# A nanobody against a jellyfish rhodanese-like protein

The target is thiosulfate sulfurtransferase/rhodanese-like domain-containing protein 3, isoform X1, from the jellyfish Rhopilema esculentum, possibly just one domain of it. The site is mostly helical, with some loop residues, and mixes exposed tryptophans with acidic and basic side chains.

Target sequence: MIRAAFFILNLILVAHAGSKEEPPIGVTVEQLFELMRSEDVTLIDVREPWELSVMGKIAGSTNIQGWKLKYALSLSSGEFKKRYGISLPAKNDCNLIFHCATGGRSLKAVTLARQMGWYCSRHLLGGFKAWKEYFE

Starting nanobody: QVQLVESGGGLVQPGRSLRLSCAASGYTISGDDVAWYRQAPGKQRELVASIYSDGWTVYADSVKGRFTISRDNGKNTVYLQMNSLKPEDTAVYYCNVDGGYYWGQGTQVTVSS

Computed backbone of the complex, before any changes:
Amino acid sequence: MIRAAFFILNLILVAHAGSKEEPPIGVTVEQLFELMRSEDVTLIDVREPWELSVMGKIAGSTNIQGWKLKYALSLSSGEFKKRYGISLPAKNDCNLIFHCATGGRSLKAVTLARQMGWYCSRHLLGGFKAWKEYFE
Amino acid sequence: QVQLVESGGGLVQPGRSLRLSCAASGYTISGDDVAWYRQAPGKQRELVASIYSDGWTVYADSVKGRFTISRDNGKNTVYLQMNSLKPEDTAVYYCNVDGGYYWGQGTQVTVSS
């Protein structure tokens, strides 16, 4: 009985320890809020500028239009900071997070960013609409 | 390949109506955000209206109450109903999918007496 429990525990530990799964691609509003309170989050809003004017923005976010994102992420660290006023996140940074209005465009953004080497980047599930609904 | 085709533009008198269509082919637009933009000669392109994948709509202040954006996913088409047209609405109207990734070639709307 003890041997069977130990063997099952070892199988679980080996499976967990041997896992090389990609980090979760999405964060909820609750998770994003908590990260922004406790960590240095780089939040990129990939919406068009008019969406920010009409609907508002998440405080602390930086707007980089989604169609410009490949160009933006290809800049040197110095040029990125000069253009956007924030540091280009390190490739291993898990606190690079994208959002849009409803989550569709930001899924494309995080997919691109992961292909470019930001393997731990994530996106806000449900976008600005979910954020706004949660805090209203 | 993705193709967006705008139609329904024309020359009309002030106060009249037009209905623009944006038909998509090679791409299904039901899951995406679609917007109408317009550009007058010598002006920057500006938002007119947007419809999100969940049906939420947003309008520029200058067209609220006069224009209505809608979608027919069965026809893979987005519409812009333009009522009470003014000379200031004169522009080339473009539809756009995914915030600038796909654009149509535009349809001219001219409002003049």

Numbering runs sequentially along each chain, without an antibody scheme. All structures here are computed, and every binding outcome is inferred from them without measurement. Each mutant is built on, and compared with, the best design so far, the incumbent.

## CDR2 and the charged contacts

The first mutant has aspartate in place of Tyr52 and asparagine in place of Asp54. Computed binding goes down sharply. Tyr52 hydrogen-bonds to the target's Glu51 and lies against its Met55 and Ala101, while Asp54 pairs with its Lys129. The mutant cannot be placed reliably, but an acid beside Glu51 and a lost salt bridge are both plausible costs.

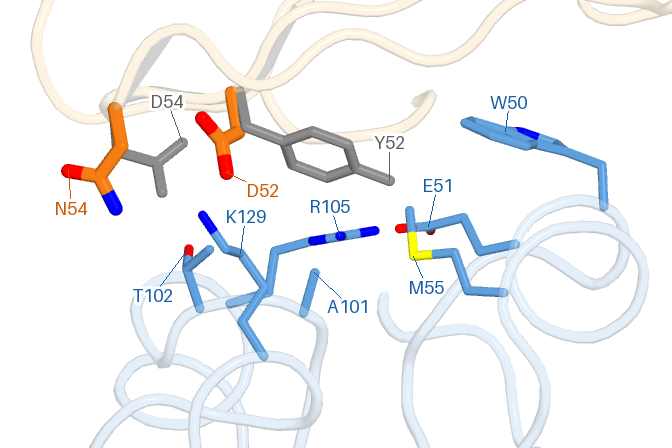
Aspartate in place of Tyr52 and asparagine in place of Asp54, laid onto the earlier pose near target Glu51 and Lys129, with old side chains gray, new ones orange and target residues blue. Each close-up shows one of several predicted models, with close polar atoms joined by dashes; some don't hold up in repeat predictions, and the text doesn't count them.

Leucine in place of Tyr52, with methionine in place of Asp98, is predicted to impair binding severely, and no trustworthy pose emerges. Leucine cannot supply the hydrogen bond to target Glu51, nor methionine the salt bridge from Asp98 to target Lys108. Either loss could matter.

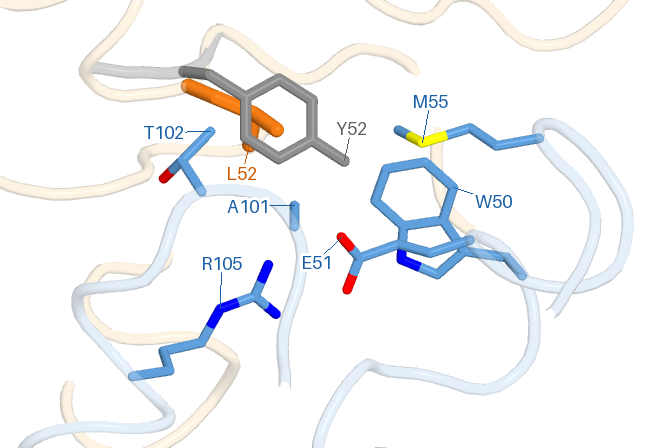
Leucine in place of Tyr52, overlaid on the earlier pose beside target Glu51, Met55 and Ala101.

## CDR1 and the loops around Thr102 of the target

With asparagine in place of Tyr27 and glutamate in place of Asp33, the predicted effect is positive, and this becomes the incumbent. Position 27 gives up a marginal contact with target Lys108. Glu33 only grazes target Trp50 and Arg105, but the binder's Asp32 takes over the Arg105 salt bridge and also reaches target Thr102 and Gly104. Tyr52 slips off target Met55. The rearrangement may help, though neither substitution can be credited separately.

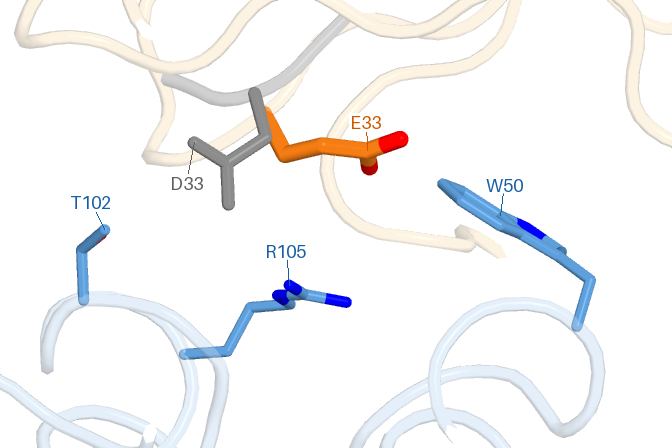
Glutamate in place of Asp33, with target Trp50, Thr102 and Arg105.

Next come glutamate in place of Trp56 and valine in place of Tyr101. The mutant is predicted to bind far more weakly, and its position is uncertain. In the incumbent, Trp56 covers the target's Met55, Thr102 and Lys129, and Tyr101 leans on its Trp67. Removing both rings probably sacrifices much buried surface.

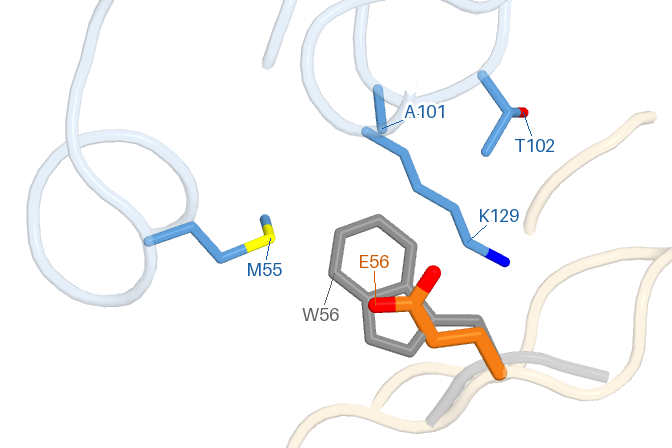
Glutamate in place of Trp56, set on the earlier pose near target Met55, Thr102 and Lys129.

Putting asparagine in place of both Asp32 and Tyr101 makes computed binding go down. Asn32 leaves the target's Thr102, Gly104 and Arg105 for a hydrogen bond to its Lys108, and the binder's Glu33 steps in at Thr102 and Arg105. Asn101 still meets target Trp67. The loss of a negative charge facing this basic patch is a reasonable suspect.

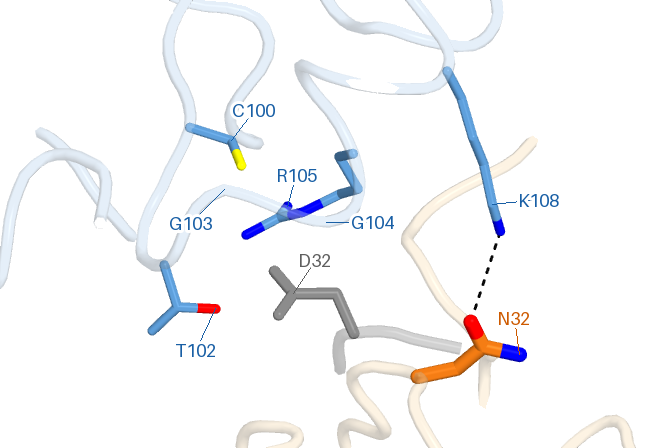
Asparagine in place of Asp32, among target Thr102, Gly104, Arg105 and Lys108.

Aspartate in place of Glu33, together with asparagine in place of Ser53, is predicted to improve binding greatly and gives a new incumbent. The restored Asp33 pairs with target Arg105, while Asp32 leaves Thr102, Gly104 and Arg105 to pair with Lys108 again. Asn53 hydrogen-bonds to target Thr102, which serine never steadily reached, and the binder's Asp54 settles against that threonine too. The gain may come from engaging Thr102 while each CDR1 acid has its own basic partner.

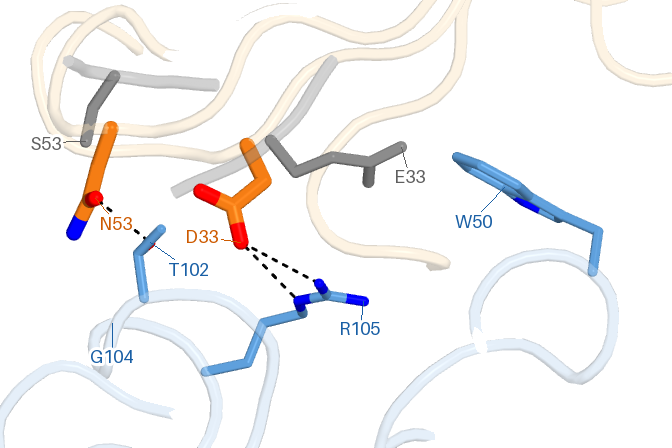
Aspartate in place of Glu33 and asparagine in place of Ser53, with target Thr102 and Arg105.

For tryptophan in place of Tyr52 and threonine in place of Asp54, the predicted effect is strongly negative. There is no dependable pose to inspect. Tryptophan is aromatic, but bulkier and without the hydroxyl suited to target Glu51, and threonine has no charge to offer target Lys129.

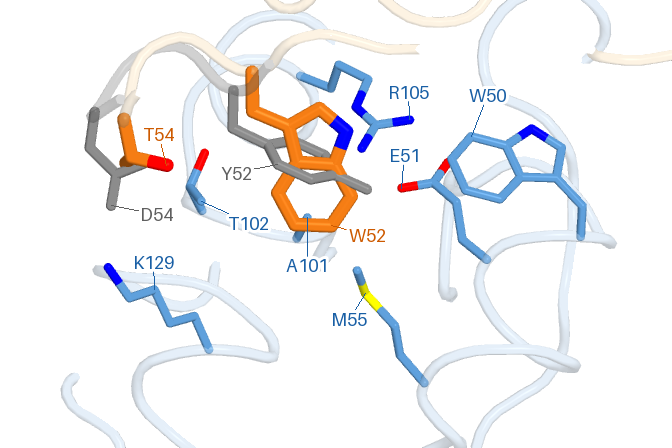
Tryptophan in place of Tyr52 and threonine in place of Asp54, near target Glu51, Thr102 and Lys129.

## CDR3 and the neighbouring loops

A mutant with alanine in place of Asp54, proline in place of Trp56 and valine in place of Gly99 is predicted to bind much more weakly. It cannot be docked convincingly. CDR2 loses the acid and the ring that meet target Thr102 and Lys129, and proline may distort the loop. Gly99 only brushed target Glu48 and Trp67, and valine's share of the damage is unknown.

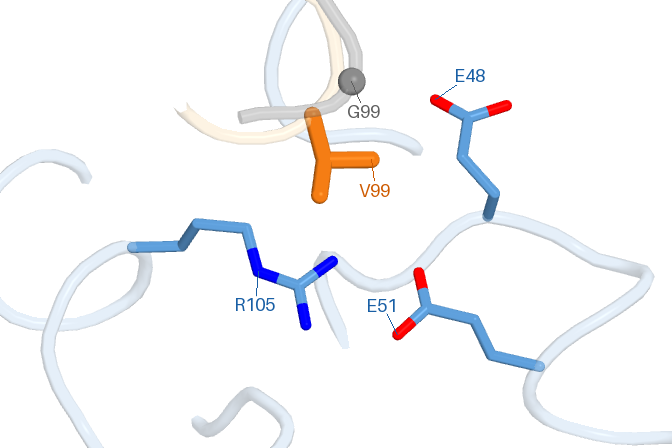
Valine in place of Gly99, with target Glu48, Glu51 and Arg105.

Computed binding also goes down steeply with glycine in place of Asp98, serine in place of Gly99 and alanine in place of Tyr101. Gly98 loses the target's Arg105 and Lys108, Ala101 of the binder loses its hold on target Trp67, and Ser99 makes only glancing contacts. CDR3 appears to be left with little grip.

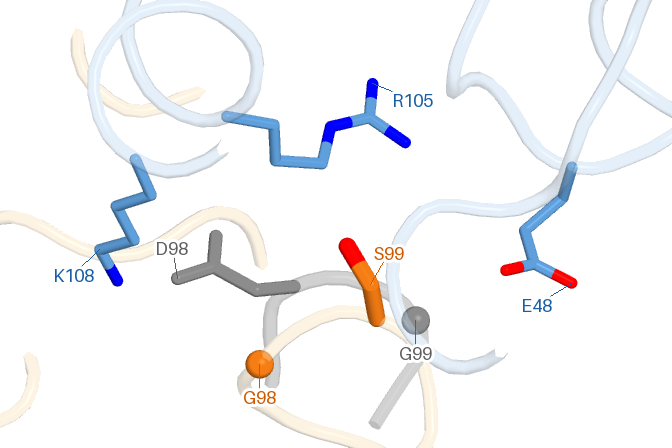
Glycine in place of Asp98 and serine in place of Gly99, near target Glu48, Arg105 and Lys108.

Asparagine in place of Gly31, with alanine in place of Val34, is predicted to impair binding. Neither position touches the target consistently, before or after, although the binder's Asp98 loses its packing against target Arg105. The contacts explain little here; an indirect effect on CDR1 shape is possible.

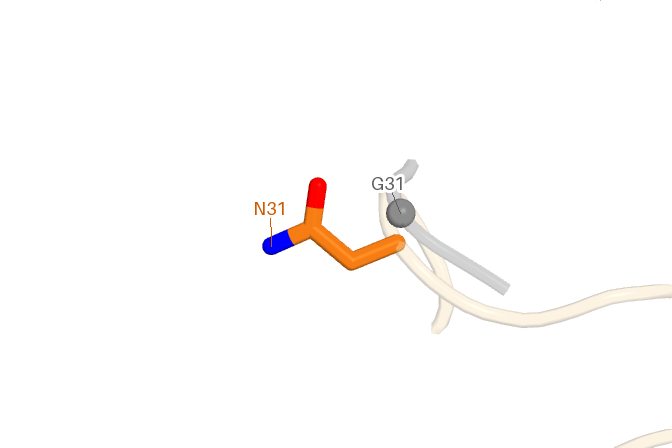
Asparagine in place of Gly31, with no target residue close enough to draw.

Tryptophan in place of Asp98 and phenylalanine in place of Gly99 leave computed binding essentially unchanged, so the incumbent stays. Trp98 lies against the target's Glu48, Trp50, Glu51 and Arg105, and Phe99 against its Gly66, Arg105, Lys108 and Ala109. The salt bridge from position 98 to Lys108 goes, as does the hydrogen bond from binder Tyr37 to target Trp50. New packing seems roughly to repay the lost polar contacts.

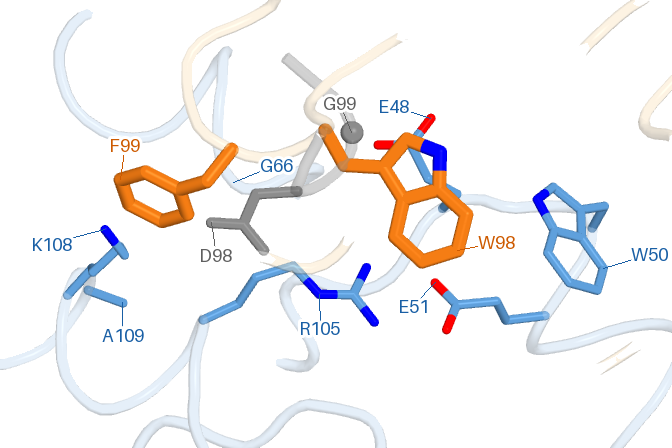
Tryptophan in place of Asp98 and phenylalanine in place of Gly99, with target Glu48, Trp50, Arg105 and Lys108.

With isoleucine in place of Trp56 and lysine in place of Gly99, the predicted effect is heavily negative, and the pose is unresolved. Isoleucine probably covers less of target Met55, Thr102 and Lys129 than the indole does. Lysine also brings positive charge near the target's Arg105 and Lys108.

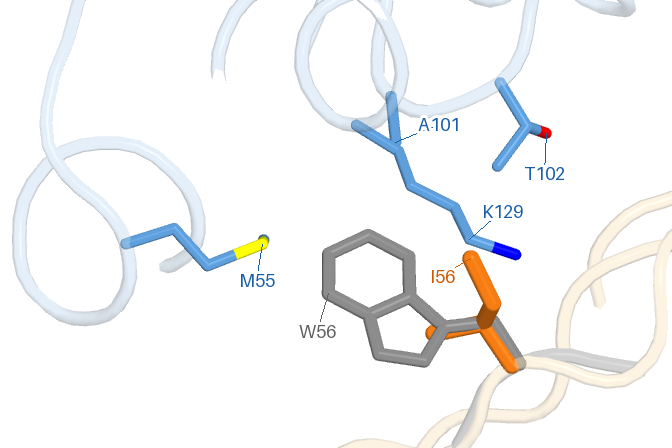
Isoleucine in place of Trp56, superposed on the earlier pose beside target Met55, Thr102 and Lys129.

## The Thr102 and Lys129 edge of the target

The mutant with asparagine in place of Asp33 and glutamate in place of Asp54 is predicted to bind more weakly. Asn33 forms no salt bridge, and Asp32 abandons target Lys108 to cover Arg105 and Thr102. Glu54 still touches Thr102 but misses target Lys129, suggesting that reach matters as well as charge. The binder's Asn53 also loses its hydrogen bond, and Tyr52 its packing against target Glu51.

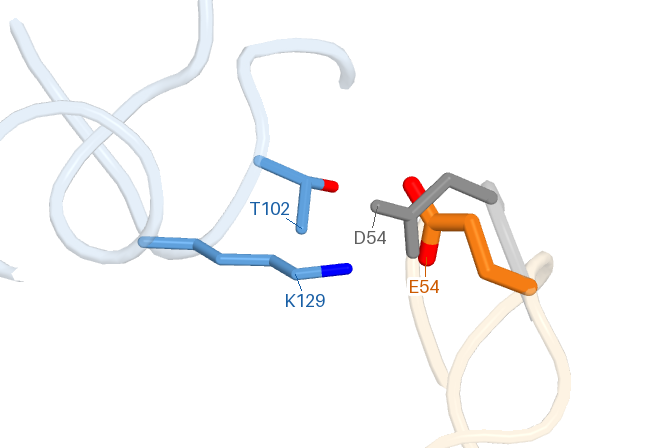
Glutamate in place of Asp54, with target Thr102 and Lys129.

Methionine in place of Asn53, plus arginine in place of Gly99, is predicted to impair binding badly. Met53 trades the hydrogen bond to target Thr102 for contact with Gly104, and Arg99 finds no lasting partner. Both the missing bond and an extra positive charge near the basic patch could contribute.

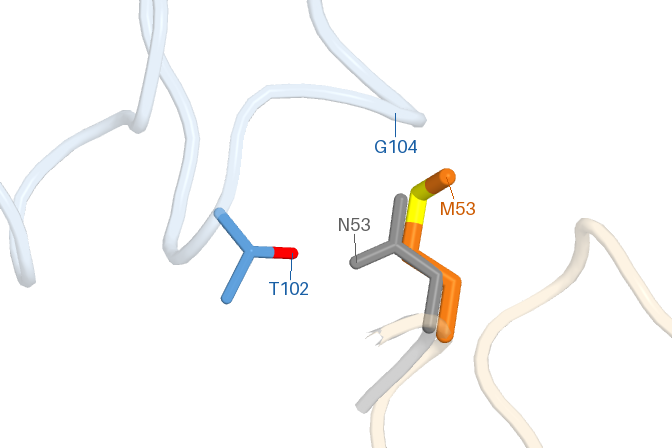
Methionine in place of Asn53, beside target Thr102 and Gly104.

## The target's tryptophans

With threonine in place of Ser50, isoleucine in place of Val58 and asparagine in place of Tyr101, computed binding goes up, and all are carried into a new incumbent. The partners stay the same: binder Thr50 and Ile58 rest against target Trp50, and Asn101 against target Trp67. An added methyl group at each of positions 50 and 58 may fit the indole more snugly, though no substitution is isolated. Asn101's presence here also points toward Asn32 as the earlier liability.

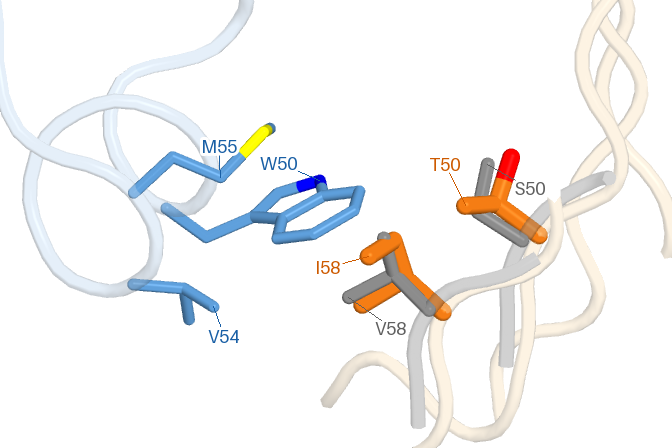
Threonine in place of Ser50 and isoleucine in place of Val58, with target Trp50, Val54 and Met55.

Glutamate in place of Asp32, with leucine in place of Ile58, is predicted to make binding much weaker. Yet Glu32 keeps the salt bridge to target Lys108, and Leu58 keeps target Trp50 while adding Met55. The contacts do not account for the drop; the longer acid or the altered branching may fit less comfortably.

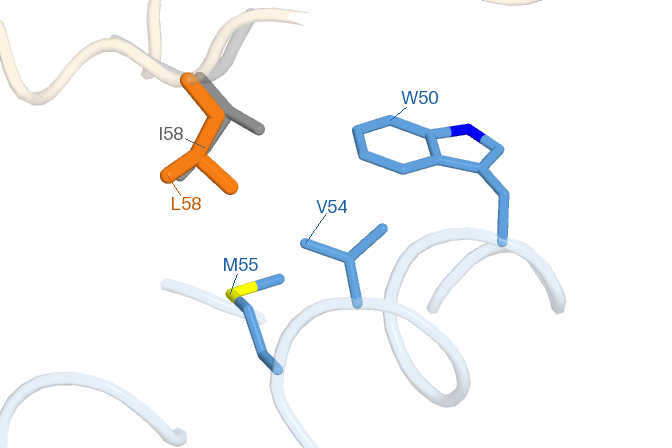
Leucine in place of Ile58, with target Trp50, Val54 and Met55.

## What the target wants

The best design overall is the one that introduces Thr50, Ile58 and Asn101, while retaining Asn27 and Asn53. It is predicted to bind far more tightly than the start, with a confidently modelled interface.

Final nanobody: QVQLVESGGGLVQPGRSLRLSCAASGNTISGDDVAWYRQAPGKQRELVATIYNDGWTIYADSVKGRFTISRDNGKNTVYLQMNSLKPEDTAVYYCNVDGGNYWGQGTQVTVSS

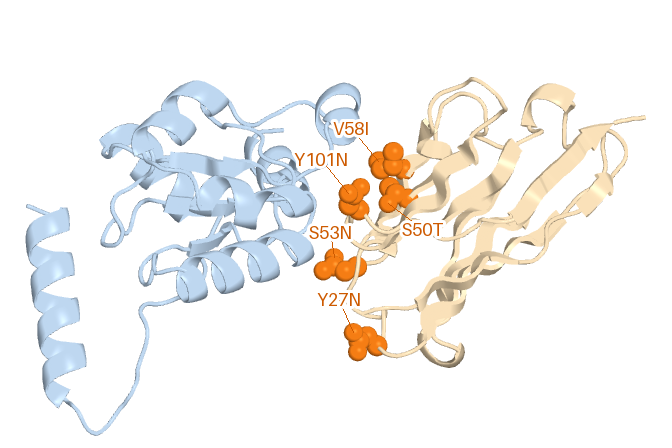
The whole final complex, with the target pale blue, the binder pale orange and side chains that differ from the start as orange spheres.

The predictions favor short acids facing the target's basic residues: binder Asp32 and Asp98 at Lys108, Asp33 at Arg105, and Asp54 at Lys129. Aromatics at binder positions 98 and 99 together are an alternative, with no predicted gain.

They also favor binder Tyr52 for target Glu51, Asn53 for target Thr102, and the broad ring of Trp56 over target Met55, Thr102 and Lys129. The target's Trp50 is well served by framework Tyr37 and Leu47 alongside β-branched Thr50 and Ile58. Binder position 101 can meet target Trp67 without a ring, as asparagine does.

Since substitutions always come in combination, the cautions are inferences. The predictions argue against replacing the binder's Tyr52, Asp54 or Trp56, neutralizing or lengthening Asp32, putting a positive charge at position 99, or stripping CDR3 down to tiny side chains. Even the noncontacting Gly31 and Val34 seem best left alone.